# Shaping a nanobody against Litoribrevibacter flavodoxin

An aspartate in a surface loop of Litoribrevibacter flavodoxin offers a binder a negatively charged acceptor for hydrogen bonds. Beside it runs a helix that mixes hydrophobic and polar side chains, and a nanobody (VHH) was modelled across both features. All structures and outcomes described here were computed, and none rests on a binding measurement.

Target sequence: MANITVVYGSVRGNAKTVAETATQLLNTLGHKAELVENPTAALLQSPEMDALLICTSTTGQGDIPQNLVGLYIDIQDKFPMMTNKKAGIIALGDSSYPNFCGAGEKFEELMYELQCGSVSRVTVDATETTQPMADAEPWLKEWATTL

Starting nanobody: QVQLQESGGGLVQAGGSLRLSCAASERISSIEYMGWFRQGPGKEREFAAAINIGNGNPYYADSVKGRFTISRDNDKNTVYLQMNSLKPDDTAVYYCAALPPLSRRRKRRRKRNVYWGQGTQVTVSS

Here is the predicted structure of the unmutated complex.
């Protein structure tokens, strides 16, 4: 059983829906997962958090969704070390755009900079599915076993 | 080192407008994001708005979206925050922030500095 914080960055709402569904699945699998709407860098420092799950889309120009830009800057200022914690990333994108995984890549690099104990990412391409959570679910179940 | 100087704060009645400016000591083209955080009385500092300098895209917190507009003037090395339809809840010290891009050399993994201005007080009276 792990205490999991779930955060999301959404352009059109899909990442929020994926984050909600992932939170429910993680709880069904025997973890304690909580979706946080307005995360701060201080949240990542909580001794009670074992793992972070980031569900994020990427903008059409390869950038971080609006609701996560503040967190991205806050983390760079506070530099909350993630030693012995785990990070998972569900990156939602549309491969018809250049840099369609840009937000996921930025957060993955950031998790490495924070010395996160493990970092794992899955990419779900909107051009290949109408059910993004169904594509992410096998990865999420496997990721949950590593916690 | 980037030095940031804010201006434009003050006292305004609810429904009014203010424009904040943040002038940078070096060309803003060397910065990834510039923007504004705010800290109201007894509250933690929170994100208000930012602009990606490279592509010009603006970003807003939900609490200010539709009322605030962020823009840049590359020639003046300045970022502006136009604040319209101000509410008493917008009362805060507004801090300009600048985030430089990540270093190209990974083995030089230094903490990136977020550069902060001194802050400018915005007070919205009822």
């Amino acid at each position: 059983m792990a205490n999991i914080t779930v955060v999301y960055g959404s352009v059109r709402g899909n990442a929020k829906t994926v984050a909600e569904t992932a939170t429910q699945l993680l709880n069904t699998l025997g973890h304690k997962a909580e979706l946080v709407e307005n995360p701060t860098a201080a949240l990542l420092q909580s001794p009670e958090m074992d793992a972070l799950l980031i569900c994020t889309s990427t903008t059409g120009q390869g950038d971080i969704p609006q609701n996560l830009v503040g967190l991205y800057i806050d983390i760079q200022d506070k530099f909350p070390m993630m030693t012995n914690k785990k990070a998972g990333i569900i990156a939602l994108g549309d491969s018809s755009y250049p840099n369609f995984c840009g937000a996921g890549e930025k957060f993955e690099e950031l998790m490495y900079e924070l010395q996160c104990g493990s970092v794992s990412r899955v990419t779900v391409d909107a051009t290949e599915t109408t059910q993004p959570m169904a594509d992410a679910e096998p990865w999420l179940k496997e990721w949950a076993t590593t916690l | 080192q980037v030095q940031l100087q804010e201006s434009g704060g003050g006292l305004v009645q609810a429904g009014g407008s203010l424009r904040l400016s943040c002038a940078a000591s070096e060309r803003i083209s060397s910065i990834e994001y510039m923007g504004w955080f705010r800290q109201g009385p007894g509250k933690e500092r929170e994100f208000a708005a930012a602009i990606n300098i490279g592509n010009g895209n603006p970003y807003y917190a939900d609490s200010v979206k539709g009322r605030f507009t962020i823009s840049r003037d590359n020639d003046k090395n300045t970022v502006y925050l136009q604040m319209n339809s101000l509410k008493p809840d917008d009362t805060a010290v507004y801090y300009c922030a600048a985030l430089p891009p990540l270093s190209r050399r990974r083995k030089r993994r230094r903490k990136r500095n977020v550069y902060w201005g001194q802050g400018t007080q915005v007070t919205v009276s009822s």

Residues are numbered sequentially along each chain, rather than by an antibody scheme. In the starting model, the nanobody's CDR1 and CDR2 gathered around the target's loop aspartate, Asp63. Framework residues Phe37 and Phe47 covered the target helix at Val69, Gly70 and Ile73, while Arg45 and Trp116 met target Asp77. CDR3 lay over the far end of that helix.

Every swap below was made in the nanobody. Each variant was compared with the parent sequence, meaning the best design up to that point.

## Variant 1: Tyr33Asp + Tyr59Arg

Both tyrosines hydrogen-bonded to target Asp63. Tyr33 in CDR1 also rested on target Val69 and Tyr72, and Tyr59 in CDR2 on Asp63, Gln66 and Val69. Together the swaps were predicted to be neutral, and the parent sequence stayed.

Asp33 only grazed Val69, but Arg59 still lay against Gln66 and Val69 and bonded to the backbone of target Ile64. The nanobody's Asn55 and Asn57 formed new hydrogen bonds to Asp63, which may have compensated for the missing hydroxyls.

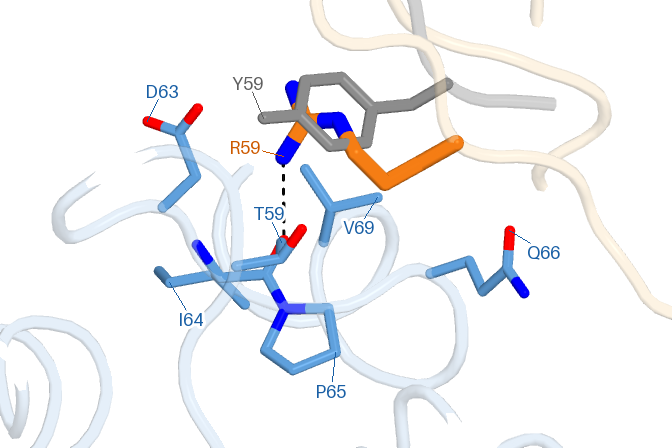
Tyr59Arg near target Asp63, Ile64, Gln66 and Val69, with the old side chain in gray, the new one in orange and target residues in blue. In every panel, a dashed line is a polar contact in that particular model; the text follows the consensus of the predictions, so the two can differ.

## Variant 2: Asn52Gly + Asn57Tyr

In CDR2, Asn52 hydrogen-bonded to target Asp63 and Asn57 to target Gln61. This variant scored level with the parent sequence and was set aside.

Gly52 had no lasting contact, Tyr57 leaned on Gln61, and nanobody Tyr33 gained a hydrogen bond to target Lys106. These additions plausibly balanced the bonds given up.

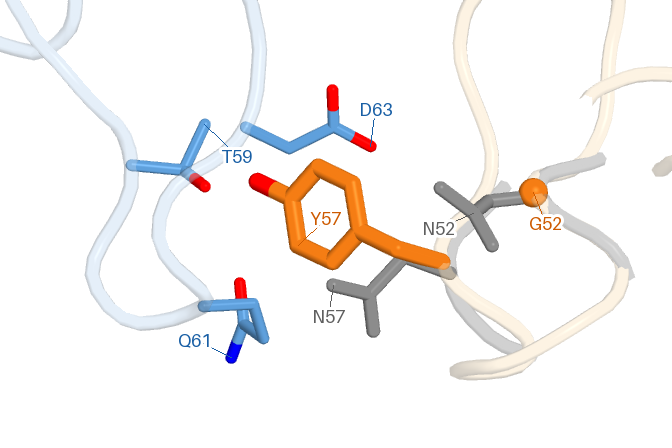
Asn52Gly and Asn57Tyr beside target Thr59, Gln61 and Asp63.

## Variant 3: Lys111Ser

Lys111 in CDR3 lay against target Phe79. Shortening it to serine was computed to leave binding essentially unchanged, so the lysine remained.

Ser111 made no persistent contact with the target, suggesting that the lysine's touch on the aromatic ring had been worth little.

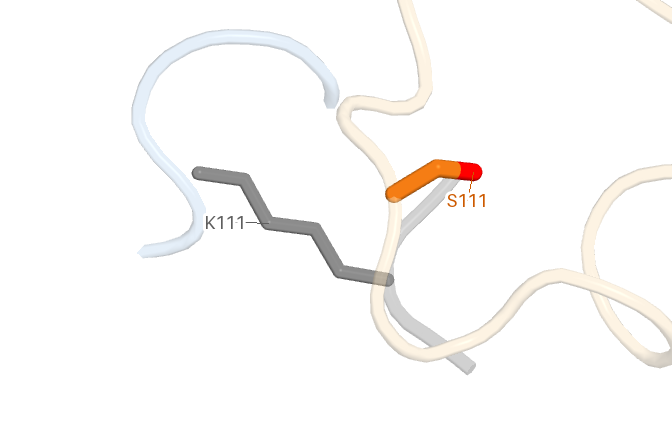
Lys111Ser, with the old binder overlaid on the new pose and no target residue near enough to draw.

## Variant 4: Tyr33His + Leu102Ile

Tyr33 linked target Asp63 with Val69 and Tyr72, whereas Leu102 in CDR3 merely brushed target Tyr72, Glu109 and Glu113. The pair was predicted to impair binding and was dropped.

The model could not place this nanobody reliably, so no new contacts could be read. Histidine lacks tyrosine's reach, but an aspartate here had been tolerated in variant 1, and the cause remained unresolved.

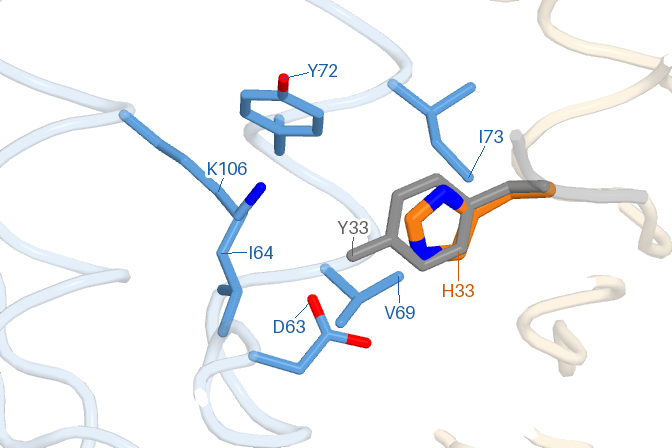
Tyr33His with target Asp63, Val69, Tyr72, Ile73 and Lys106.

## Variant 5: Leu102Pro

Leu102, with its glancing contacts to target Tyr72, Glu109 and Glu113, was now replaced alone. Proline was predicted to stabilize the complex, and this variant became the parent sequence.

Pro102 itself held no contact. Nanobody Arg109 settled against target Glu113, while Tyr59 stopped packing on Asp63. Because proline restricts the backbone, it may have favored a useful shape of CDR3.

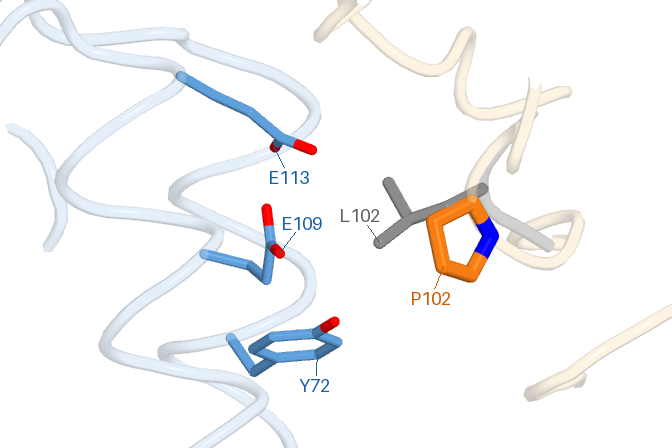
Leu102Pro near target Tyr72, Glu109 and Glu113.

## Variant 6: Asn57Ser + Lys111Arg

Asn57 supplied the hydrogen bond to target Gln61, and Lys111 rested on target Phe79. The combination scored above the parent sequence, and both swaps were carried forward.

Ser57 only skimmed Gln61. Arg111 kept the Phe79 contact and added a hydrogen bond to the backbone of target Asp77, while nanobody Tyr33 bonded to Lys106. Arginine's flat guanidinium group suits a spot offering both a ring and a backbone carbonyl, although its share of the gain was not isolated.

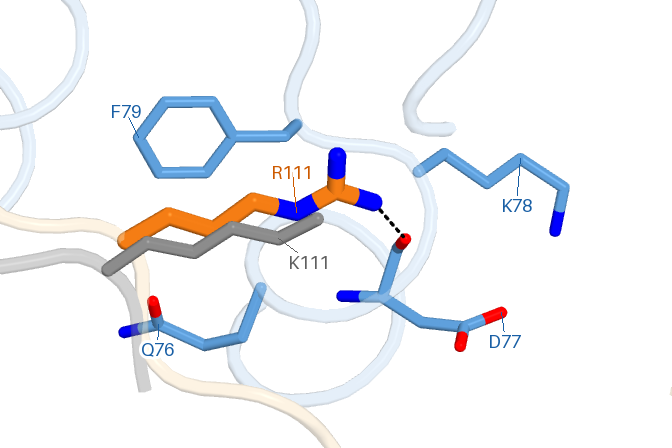
Lys111Arg beside target Gln76, Asp77, Lys78 and Phe79.

## Variant 7: Asn55Thr + Pro101Lys

Asn55 in CDR2 lightly touched target Gln61 and Asp63, and Pro101 in CDR3 had no regular partner. These swaps were predicted to improve binding and joined the parent sequence.

Thr55 grazed Gln61 and Lys101 made no lasting contact, but nanobody Ser57 now hydrogen-bonded to Gln61. A small adjustment of CDR2, or extra positive charge facing an acidic target, could have helped. Direct contacts of the new residues did not explain the gain.

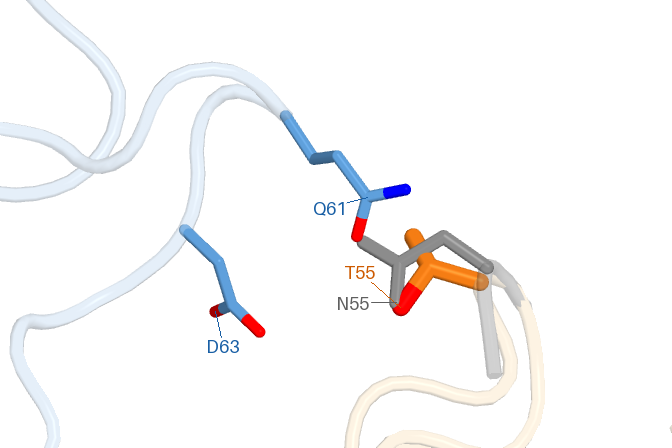
Asn55Thr near target Gln61 and Asp63.

## Variant 8: Arg111Leu + Val114Lys

Arg111 engaged target Phe79 and the Asp77 backbone. Val114, also in CDR3, nestled against target Ile73, Gln76 and Asp77. The variant was computed to be strongly unfavorable and was discarded.

No dependable binding pose emerged. Leucine cannot donate a side-chain hydrogen bond, and lysine brought a long, charged group to a spot that had held a compact hydrophobic one. Since serine had been tolerated at 111, Val114Lys was the likelier culprit, though it was not tested alone.

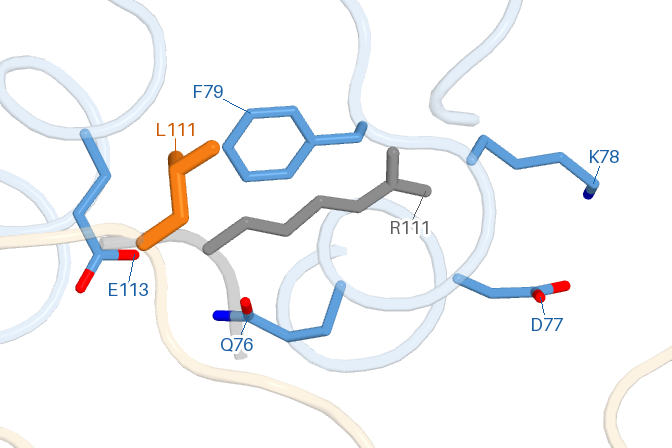
Arg111Leu with target Gln76, Asp77, Lys78, Phe79 and Glu113.

## Variant 9: Arg108Leu + Val114Ser

Arg108 in CDR3 had no settled contact, while Val114 covered target Ile73, Gln76 and Asp77. The swaps were predicted to destabilize the complex, leaving the parent sequence in place.

Leu108 also stayed clear of the target. Ser114 hydrogen-bonded to the Gln76 backbone but gave up the valine's packing. Nanobody Arg45 gained a salt bridge to target Asp74, yet the bonds from Tyr33 to Lys106 and from Arg111 to Asp77 disappeared. New polar contacts apparently could not offset these losses, and removing a positive charge at 108 may have contributed.

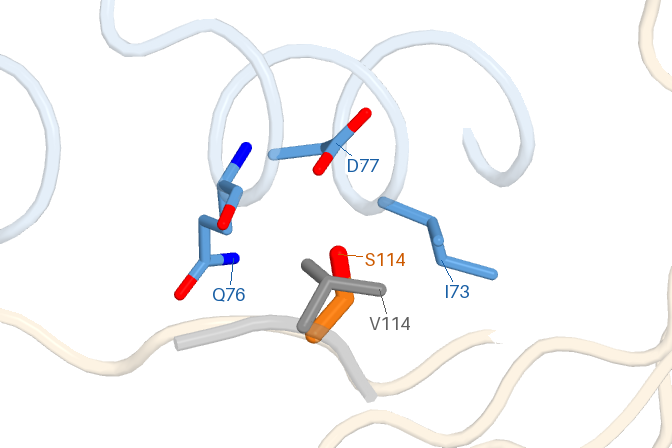
Val114Ser against target Ile73, Gln76 and Asp77.

## Variant 10: Glu32Arg + Arg108Lys

Glu32 in CDR1 formed a salt bridge with target Lys106, and Arg108 was unengaged. This variant scored below the parent sequence and was not kept.

Arg32 scarcely reached Lys106, and nanobody Tyr33 lost its bond to the same lysine. Lys108 preserved the old charge and still had no partner, so the charge reversal at 32 was the more probable cause.

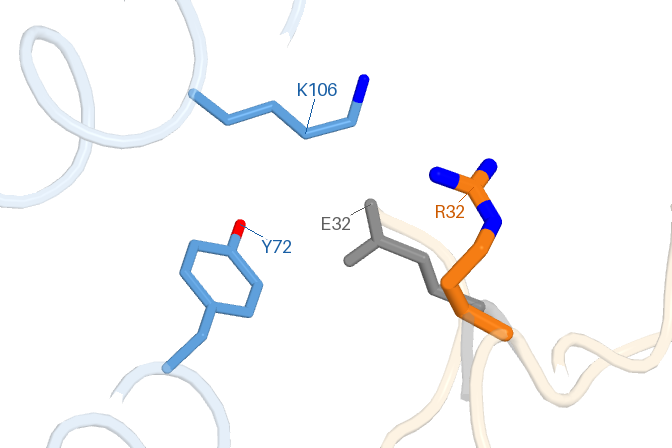
Glu32Arg near target Tyr72 and Lys106.

## Variant 11: Asn52Ile + Arg111Lys

Asn52 hydrogen-bonded to target Asp63, while Arg111 touched target Phe79 and bonded to the Asp77 backbone. The pair was predicted to be deleterious, and the parent sequence stood.

Lys111 retained only the Phe79 contact. Ile52 pressed on Asp63, nanobody Tyr33 lost its hold on that aspartate, and the bridge from Glu32 to Lys106 broke. Unlike the glycine of variant 2, isoleucine may have crowded the carboxylate without offering it a donor, though the swap at 111 could share responsibility.

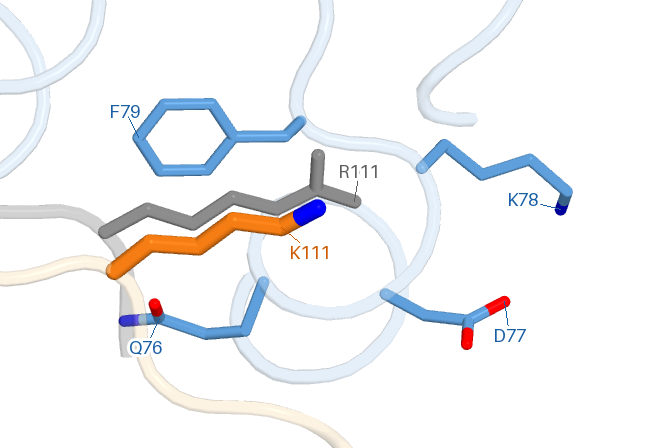
Arg111Lys beside target Gln76, Asp77, Lys78 and Phe79.

## Variant 12: Glu32Phe + Asn52Asp

Glu32 paired with target Lys106, and Asn52 with target Asp63. Replacing both was predicted to impair binding severely, so neither swap was retained.

Phe32 only brushed Tyr72 and Lys106, and Asp52 put a negative charge next to Asp63. The hydrogen bonds from nanobody Tyr33 to Lys106 and from Ser57 to Gln61 also vanished. A lost attraction and a new repulsion probably compounded each other.

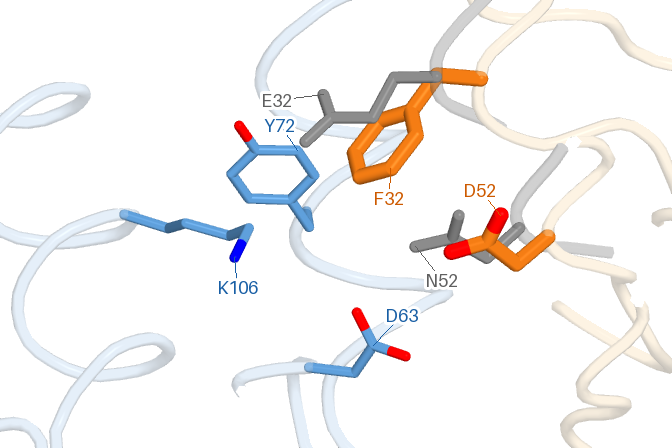
Glu32Phe and Asn52Asp with target Asp63, Tyr72 and Lys106.

## Variant 13: Tyr59Gln + Arg112Ala

In this parent sequence, Tyr59 bonded to target Asp63 and lay across Asp63, Gln66 and Val69. Arg112 in CDR3 hydrogen-bonded to target Tyr72. The swaps were computed to be unfavorable and were left behind.

Gln59 touched target Pro65 and Val69 and bonded to the Gln66 backbone, but no longer engaged Asp63. Ala112 just grazed Gln76. Nanobody Tyr33, Ser57 and Tyr60 also lost their bonds to Lys106, Gln61 and Gln66, respectively. The cost seemed to be spread across the interface and could not be assigned to either swap.

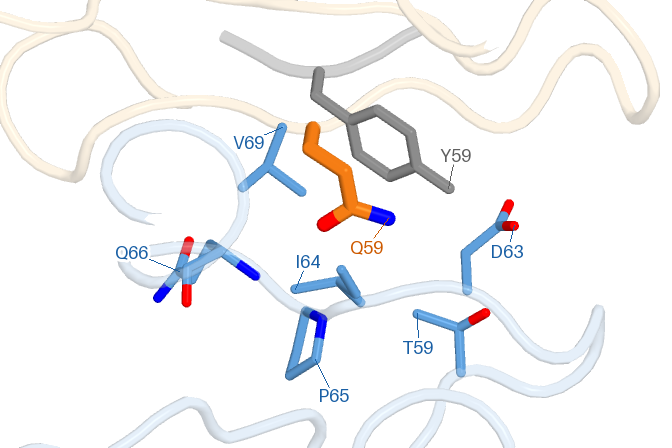
Tyr59Gln near target Asp63, Pro65, Gln66 and Val69.

## Variant 14: Tyr33Asp + Arg112Leu

Tyr33 now bonded to target Asp63 and Lys106 and packed against Asp63, Val69, Tyr72 and Ile73. Arg112 held target Tyr72. The variant scored far below the parent sequence and was rejected.

Asp33 kept only faint contact with Val69 and Ile73, while Leu112 lay on Gln76 and bonded to it through its own backbone. Nanobody Glu32 ended up near the like-charged Asp63, and Asn52 lost its bond to that residue. Tyr33Asp had been tolerated in variant 1, but there Arg59 supplied a positive charge, other donors stepped in and Arg112 was intact. Its effect probably depended on that context.

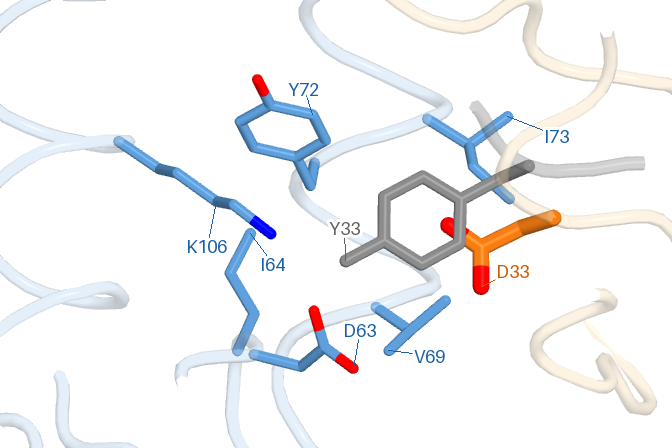
Tyr33Asp with target Asp63, Val69, Tyr72, Ile73 and Lys106.

## Variant 15: Arg109Ala

Arg109 in CDR3 rested against the target's Tyr112. Trimming it to alanine was predicted to be neutral, and the parent sequence was kept.

Ala109 made only a fleeting contact with target Glu113, suggesting that the arginine's peripheral packing was dispensable.

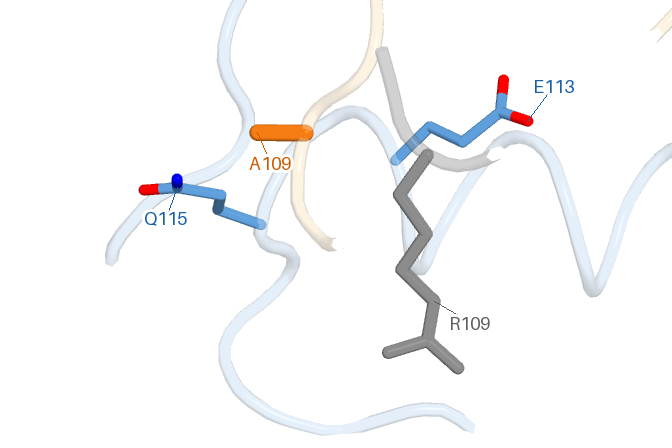
Arg109Ala near target Glu113 and Gln115, with the old binder overlaid on the new pose.

## The resulting nanobody

The best design was variant 7, carrying Asn55Thr + Asn57Ser + Pro101Lys + Leu102Pro + Lys111Arg. It scored far above the starting nanobody, and its interface was predicted with confidence.

Final sequence: QVQLQESGGGLVQAGGSLRLSCAASERISSIEYMGWFRQGPGKEREFAAAINIGTGSPYYADSVKGRFTISRDNDKNTVYLQMNSLKPDDTAVYYCAALPKPSRRRKRRRRRNVYWGQGTQVTVSS

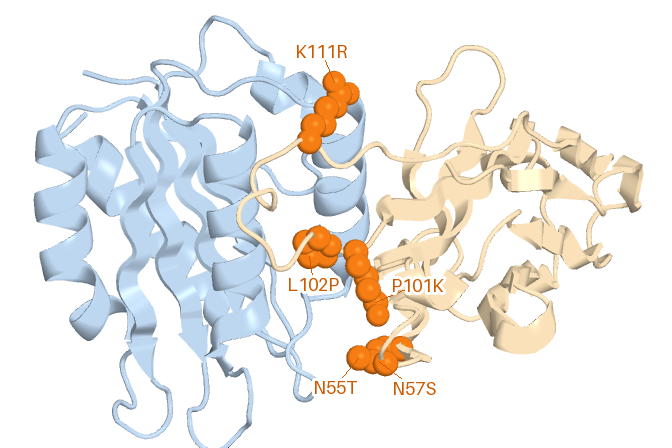
The whole final complex, with the target in pale blue, the nanobody in pale orange and the side chains that differ from the start as orange spheres.

## What this target wants from a binder

The predictions favor hydrogen-bond donors around target Asp63, supplied here by nanobody Tyr33, Asn52 and Tyr59, and an acid at nanobody position 32 facing target Lys106. The tyrosines also cover the neighboring hydrophobic surface, alongside Phe37, Phe47, Leu99 and a compact Val114. Phe37, Phe47 and Leu99 were never varied, nor were Arg45 and Trp116 at target Asp77, so their roles rest on modelled contacts alone.

In CDR3, the predictions favor proline at 102 and arginines at 111 and 112, which reach the target's Asp77 backbone and Tyr72, respectively. The best design also had small polar residues at 55 and 57 and lysine at 101, while 109 tolerated alanine. Changes to avoid are losing the acid at 32, placing an acidic or bulky aliphatic group at 52, putting a polar or charged residue at 114, and removing Tyr33 without compensation. Apart from the swaps at 102 and 109, these preferences are inferred mainly from paired changes.